Designing a nanobody against a Maricaulis GNAT-family acetyltransferase

The site on this GNAT-family acetyltransferase from Maricaulis posed a problem in polar recognition. It comprised the end of a helix, nearby loops and one strand position, with arginines and carboxylates side by side and little hydrophobic surface. Such groups are comfortable in water, and a binder has to compensate for the water it displaces.

Target sequence: MQTTSNHPAGIVLRRGERSDIAALTRVFYRAVREGAGPEYSTEQRAAWAPAPPEVEAWDKRLTPQAVFVAELDGAVIGFMSVKSDGYIDLAFVDPEHIGHGVAQLLYDRLEAHARETGMERLYSDASARARILFERQGWTVEAAQKPMIRGVELHNYRMSKALADED

Starting nanobody sequence: DVQLVESGGGVVQPGGSLRLSCVASGYDSSDLGIGWYRQAPGKEREKVAHIVTDGETIYADSAKGRFTISRDESKNTVYLQMNSLRPEDTAAYYCRAYNNVRKKAYWGQGTLVTVSS

Computed backbone of the complex, before any changes:
Amino acid sequence: MQTTSNHPAGIVLRRGERSDIAALTRVFYRAVREGAGPEYSTEQRAAWAPAPPEVEAWDKRLTPQAVFVAELDGAVIGFMSVKSDGYIDLAFVDPEHIGHGVAQLLYDRLEAHARETGMERLYSDASARARILFERQGWTVEAAQKPMIRGVELHNYRMSKALADED
Amino acid sequence: DVQLVESGGGVVQPGGSLRLSCVASGYDSSDLGIGWYRQAPGKEREKVAHIVTDGETIYADSAKGRFTISRDESKNTVYLQMNSLRPEDTAAYYCRAYNNVRKKAYWGQGTLVTVSS
């Protein structure tokens, strides 16, 4: 049984399961299309997420990863995922719940898992919004990048954090 | 402080089995992320298997299907059952515990495993 944490706002943290995949695709879609301004134009957001991702594709993508889910009133409101080598692949919060500490709670849970399993660092290709969170957690920017997605140039940042023991 | 004592190493022929034990003291093992690592002479230490505080088990590719990590909370002990051993498994095996409250890793002194024909 996975250990869950309850927080003052009624937010429950838990491990993600395969039955969550459909909800995760919808959170991703809403977060990009409705929540990624002003950092990304309407054209950039449409290129990034033209539709909710296919559930089967995301099932394959996320099955080998550790997924952490935040719930409120039984609904998934955010999630993050990390590969076994420390790559944070996905980090999204439903736009109606931004500003209530959901990303911080998910990040703390993810970092604890990474440390327990002996990961020596975390890294990611972070959006402009994710960069703000990661810098507050002690990450550094290694490169600014301009990937082309469906013919549209976006911007993101290669970032990392070493997971050294605290003394 | 967490102290870890490994045991169960030895000499075994290829295809054999061994069970390693890691006895924790100073903290409940269920509140620690505990894993096994190994280091062959002249090589870097590598992960073998982990059991995290929520009970999930994680294995390196070299261990999948042959090794099983488990926890006995009543004995404050984590085991590594190693089956179908190969000469390439020859190494010093170390137990590592991670305490998320103190943000600190603790290591045992290691136990030697030799697989030779």

All structures and binding outcomes here were computed rather than measured. Residues are numbered sequentially along each chain, without an antibody numbering scheme.

In the starting model, the binder's CDR2 faced target Arg15, Arg109, Glu116 and Thr117. CDR3 met the target helix at Ala112, Arg115 and Glu116 and reached Glu166 near the C terminus, while framework Lys47 contacted target Thr117 and Gly118. Each trial edited the running best, initially this design.

1. A105S added a hydroxyl to CDR3 Ala105, which only grazed target Asp165. The predicted binding verdict was roughly steady, and the edit was not kept. Ser105 hydrogen-bonded to Asp165 through both backbone and side chain, but the new bonds may have done little more than replace those to water.

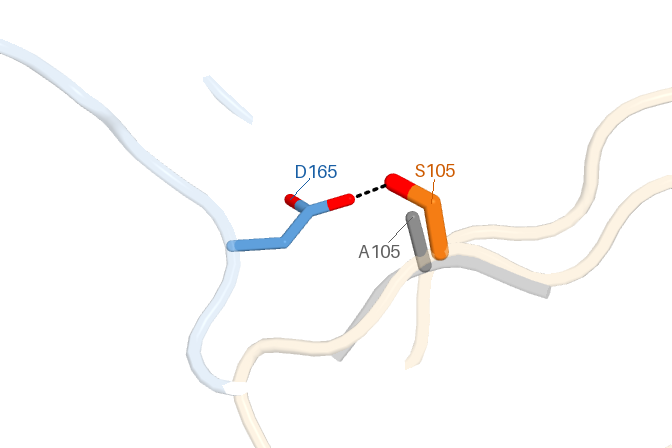
A105S beside target Asp165, with the old side chain in gray, the new one in orange and the target in blue. These views use one predicted model apiece and draw its polar contacts as dashes; the text goes by what most predictions agree on, which may be fewer bonds.

2. V52R+R96K+N100I+K103G changed four binder contacts. Val52 had packed against target Glu116, Arg96 had hydrogen-bonded to the Arg115 backbone, Asn100 had touched Ala112 and bonded to Glu116, and Lys103 had paired backbones with Glu166. Relative to the running best, the set was predicted to strongly disfavor complex formation and was dropped. No reliable pose emerged; lost hydrogen bonding to the helix was one plausible cause.

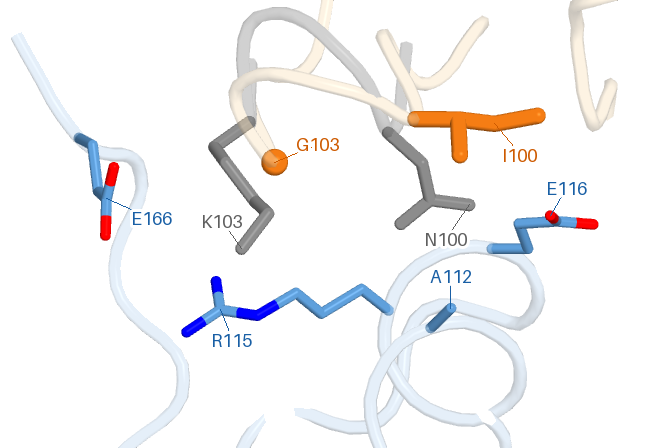
N100I and K103G laid onto the earlier pose, with target Ala112, Arg115, Glu116 and Glu166.

3. G33L+T53N+Y98F+N100S altered the binder around target Glu116. Gly33 in CDR1 had brushed it, Thr53 and Asn100 had hydrogen-bonded to it, and Tyr98 had lain against it while bonding to target Arg115. When this was tried, modelled binding dropped sharply, and the edits were discarded. The variant could not be placed with confidence, perhaps because the fit around the glutamate was disturbed.

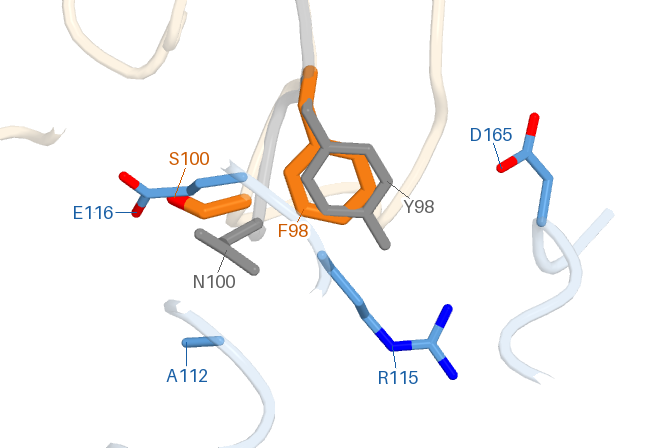
Y98F and N100S superimposed on the earlier pose, with target Ala112, Arg115, Glu116 and Asp165.

4. H50S+T53I+D54Y reworked CDR2, where His50 had rested on target Thr117, Thr53 had bonded to Glu116, and Asp54 had formed salt bridges with Arg15 and Arg109. The binder bearing these edits was expected to stick far worse than the running best and was set aside. It had no dependable pose. Removing a hydroxyl and a carboxylate together probably cost polar contacts, though no single edit could be blamed.

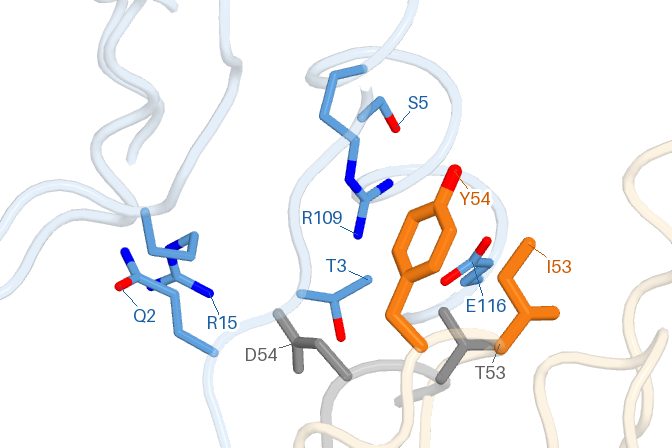
D54Y and T53I, with target residues including Arg15, Arg109 and Glu116.

5. G33D+D54E+I58G+N100L spanned all three binder loops. Gly33 had skimmed target Glu116, Asp54 had paired with Arg15 and Arg109, Ile58 had lightly touched His113 and Thr117, and Asn100 had bonded to Glu116. Against the running best, the prediction was much weaker, so nothing was kept. No convincing complex formed in the model. Placing an acid near Glu116 while removing one of its hydrogen-bond donors may have contributed.

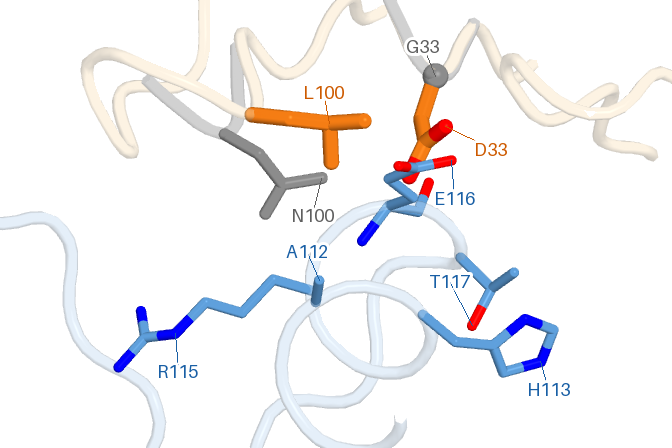
N100L and G33D laid onto the earlier pose, with target Ala112, His113, Arg115, Glu116 and Thr117.

6. E56T put a short, neutral side chain in place of CDR2 Glu56, which had formed a salt bridge with target Arg15. The predicted effect on binding was an improvement, and this became the running best. Thr56 packed against Arg15, while binder Asn100 lost its contact with target Ala112. These contacts did not readily explain the gain, although a shorter side chain may have cost less to immobilize than glutamate.

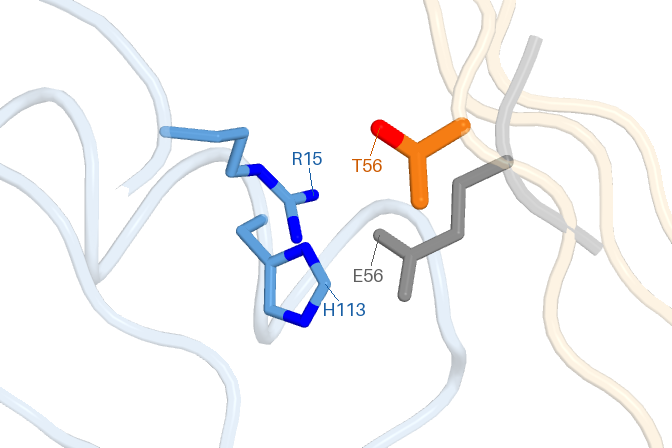
E56T with target Arg15 and His113.

7. V52T+Y98F+A105S added two hydroxyls to the binder and removed one. Val52 had lain against target Glu116, Tyr98 against Arg115 and Glu116, and Ala105 had just reached Asp165. The computed binding verdict was improved, and all three edits were carried forward. Thr52 and Phe98 preserved the packing, and Ser105 hydrogen-bonded to Asp165. Target Arg15 gained a hydrogen bond from binder Thr56 and lost its salt bridge to Asp54. Since A105S alone had been neutral, the gain probably involved the other edits or the combination.

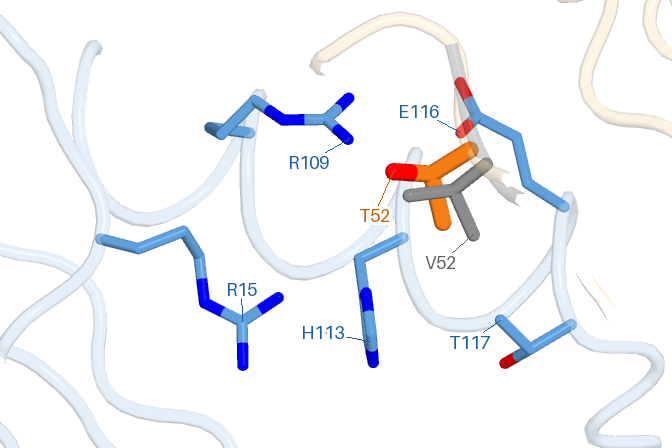
V52T with target Arg15, Arg109, His113, Glu116 and Thr117.

8. S105D replaced the binder serine that hydrogen-bonded to target Asp165. Relative to the running best, the edit seemed in the model to strongly disfavor complex formation, and serine stayed. The backbone hydrogen bond survived, but the side-chain bond gave way to two carboxylates close together. Repulsion was the likely cause, since alanine, which also lacked the hydroxyl, had been tolerated.

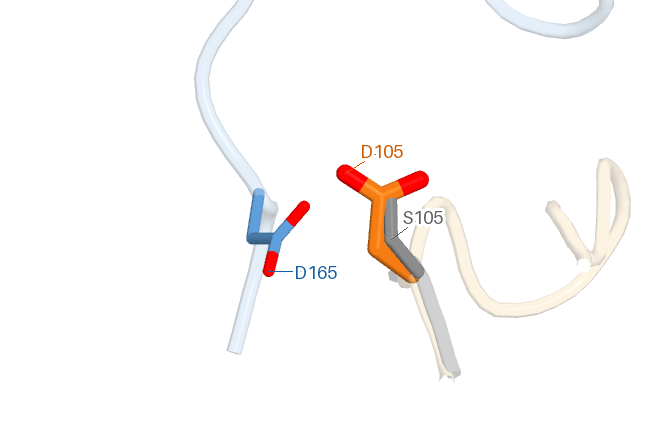
S105D with target Asp165.

9. G33K+R96K+K103R added one basic residue to the binder and exchanged two. Gly33 had scarcely met target Glu116, Arg96 had bonded to the backbones of Arg115 and Glu116, and Lys103 had lain along Glu166. With these edits, predicted binding fell steeply, and they were rejected. There was no trustworthy pose to inspect. Lysine may have been too bulky at position 33, or unable to reproduce arginine's spread of hydrogen bonds at 96.

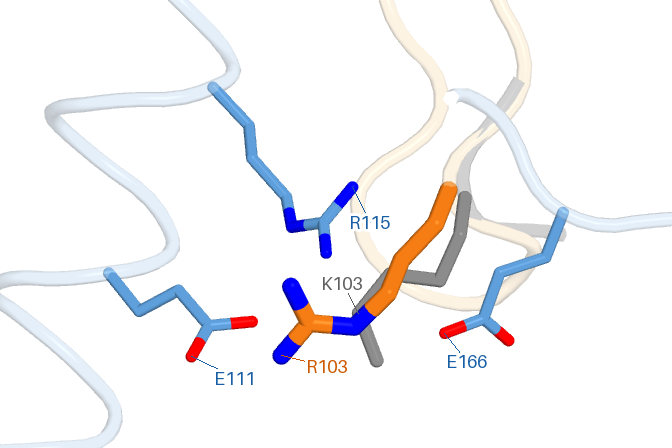
K103R superimposed on the earlier pose, with target Glu111, Arg115 and Glu166.

10. T52I+F98Y+N100S+S105A combined two reversions with two new substitutions. Binder Thr52, Phe98 and Asn100 had all contacted target Glu116, Asn100 by a hydrogen bond, and Ser105 had bonded to Asp165. This binder was predicted to stick far worse than the running best and was not retained. Its placement was uncertain. Tyr98 and Ala105 had been acceptable earlier, so suspicion fell on the bulkier Ile52 or the shorter Ser100.

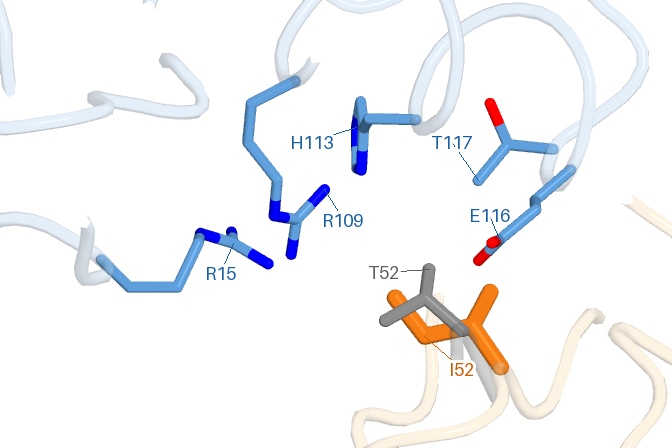
T52I with target Arg15, Arg109, His113, Glu116 and Thr117.

11. T52K+D54Y+N100F enlarged three binder side chains. Thr52 had touched target Glu116, Asp54 had paired with Arg109, and Asn100 had bonded to Glu116 and was again touching Ala112. Versus the running best, computed binding was far weaker, and the set was dropped. No well-defined pose remained, possibly because the larger residues crowded the helix.

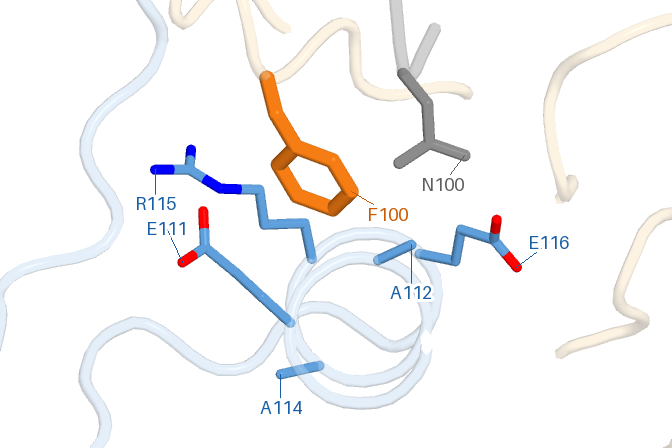
N100F laid onto the earlier pose, with target residues including Ala112, Arg115 and Glu116.

12. T56D put an acid in place of binder Thr56, which had hydrogen-bonded to target Arg15. The predicted effect, judged against the running best, was about neutral, and threonine stayed. Asp56 packed against Arg15 and formed a salt bridge with it. Binder Ile58 gained packing on target Thr117, while Thr52 lost its packing on Glu116, so gains and losses may have cancelled.

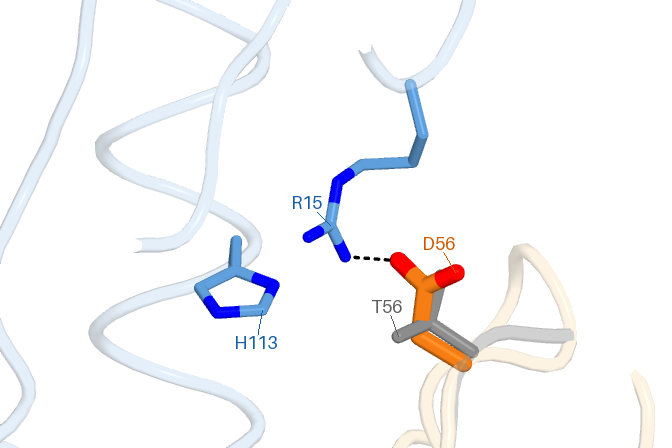
T56D with target Arg15 and His113.

13. N99S shortened CDR3 Asn99, which had no persistent contact with the target. The modelled binding verdict was essentially steady, and the edit was not adopted. Ser99 made no lasting contact either, which probably explained the indifference.

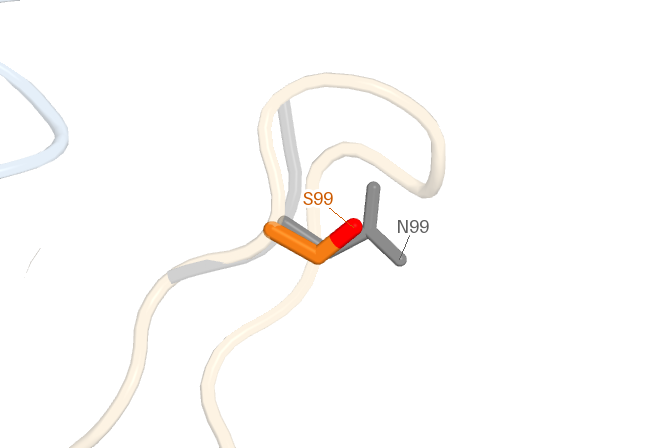
N99S, with no target residue near enough to draw.

14. T53W+T56V+R96P+F98N changed CDR2 and CDR3 together. Thr53 had hydrogen-bonded to target Glu116, Thr56 to Arg15, and Arg96 to the backbones of Arg115 and Glu116, the two residues covered by Phe98. Relative to the running best, the edits were predicted to heavily disfavor complex formation and were discarded. No credible pose was found. Lost hydrogen bonds, tryptophan's bulk or distortion by proline could each have contributed.

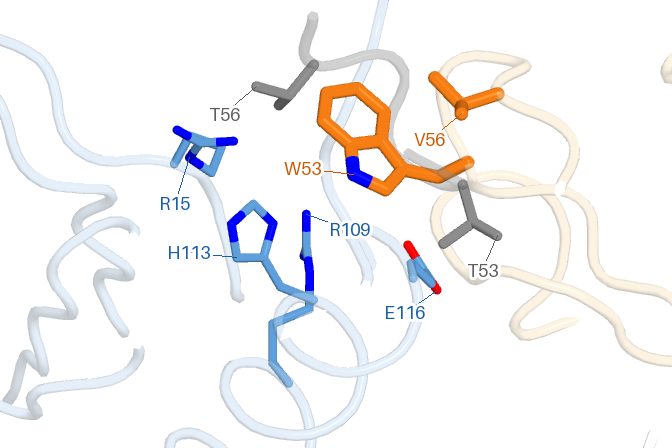
T53W and T56V with target Arg15, Arg109, His113 and Glu116.

15. D28S removed the charge of CDR1 Asp28, which made no sustained target contact. When it was tried, binding held about steady in the model, and the running best stood. Ser28 likewise stayed out of the interface, the likely reason for the result. Binder Ile58 picked up packing against target Thr117 without evident benefit.

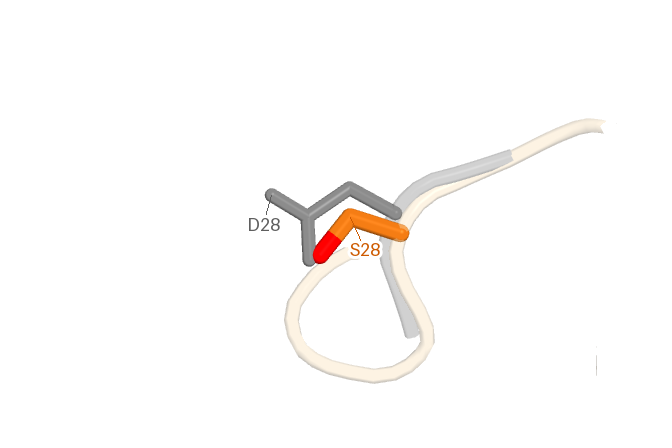
D28S, with no target residue near enough to draw.

16. D54V put a branched hydrophobic residue in place of binder Asp54, the salt-bridge partner of target Arg109. The binder bearing D54V was expected to stick far worse than the running best and was rejected. It could not be positioned reliably. With threonine at 56, this edit left no acid facing target Arg15 and Arg109, which may have mattered; valine may also have suited the loop's backbone poorly.

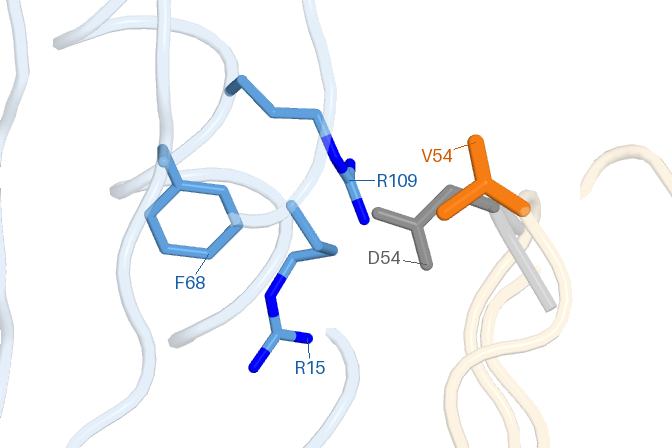
D54V superimposed on the earlier pose, with target Arg15, Phe68 and Arg109.

17. D54P+T56D+I58V+R102L made three edits in CDR2 and one in CDR3. Asp54 had paired with target Arg109 and Thr56 had bonded to Arg15, while Ile58 had only brushed His113 and Thr117, as Arg102 had Glu166. Against the running best, predicted binding was stronger, and all four were kept. Pro54 rested on Arg109, Asp56 formed a salt bridge with Arg15, Val58 packed against Thr117, and Leu102 remained marginal. An acid at 54 was therefore dispensable in this setting. Proline may have stiffened the loop while Asp56 supplied the charge, but T56D alone had been neutral, and no single edit could be credited.

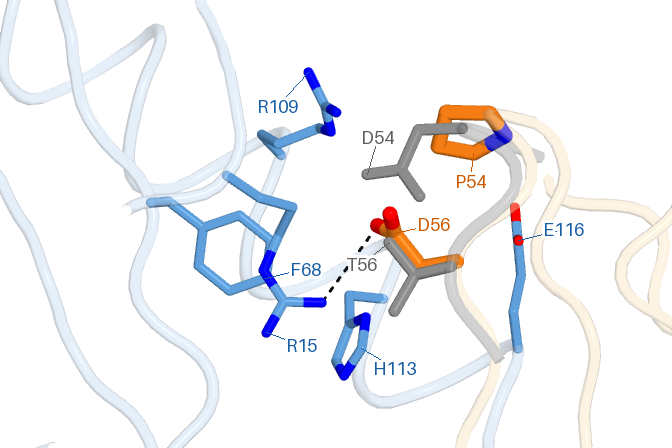
T56D and D54P with target Arg15, Phe68, Arg109, His113 and Glu116.

The best design overall came from trial 17 and carried V52T+D54P+E56D+I58V+Y98F+R102L+A105S relative to the start. It was predicted to bind far better than the starting nanobody, with a confidently modelled interface.

Final nanobody sequence: DVQLVESGGGVVQPGGSLRLSCVASGYDSSDLGIGWYRQAPGKEREKVAHITTPGDTVYADSAKGRFTISRDESKNTVYLQMNSLRPEDTAAYYCRAFNNVLKKSYWGQGTLVTVSS

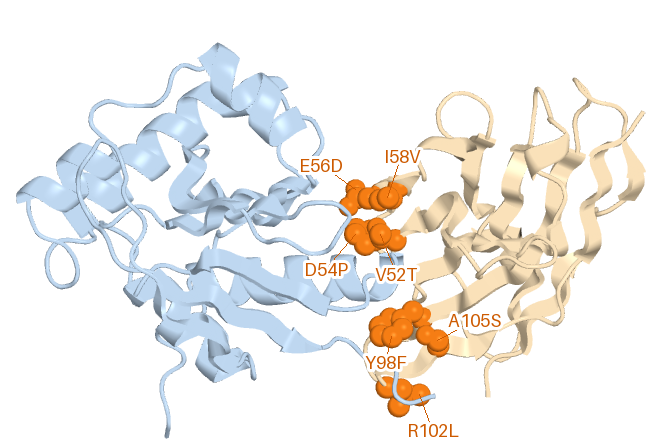
The final complex, with the target in pale blue, the binder in pale orange and side chains that differ from the start as orange spheres.

The predictions favored a binder that surrounded target Glu116, with hydrogen bonds from Thr53 and Asn100 and packing from a compact residue at 52 and an aromatic ring at 98, which also covered target Arg115. The binder's basic Arg96 and Lys47 bonded to the target backbone at the helix end, and His50 and Val58 rested on target Thr117. At the target's tail, binder Lys103 paired backbones with Glu166, and a small, uncharged residue at 105 suited Asp165. Opposite target Arg15 and Arg109, every running best had an acid at binder position 54 or 56. Threonine or aspartate was favored at 56, and position 54 accepted aspartate or, alongside Asp56, proline. Binder positions 28 and 99 tolerated serine.

The clearest things to avoid, according to the predictions, were an acid at binder position 105 and valine at 54 without a neighboring acid. Every variant that altered binder Gly33, Thr53, Arg96 or Asn100 also fared far worse. Those changes always came with others, so preserving these four residues was the cautious reading, though none was shown to be essential by itself.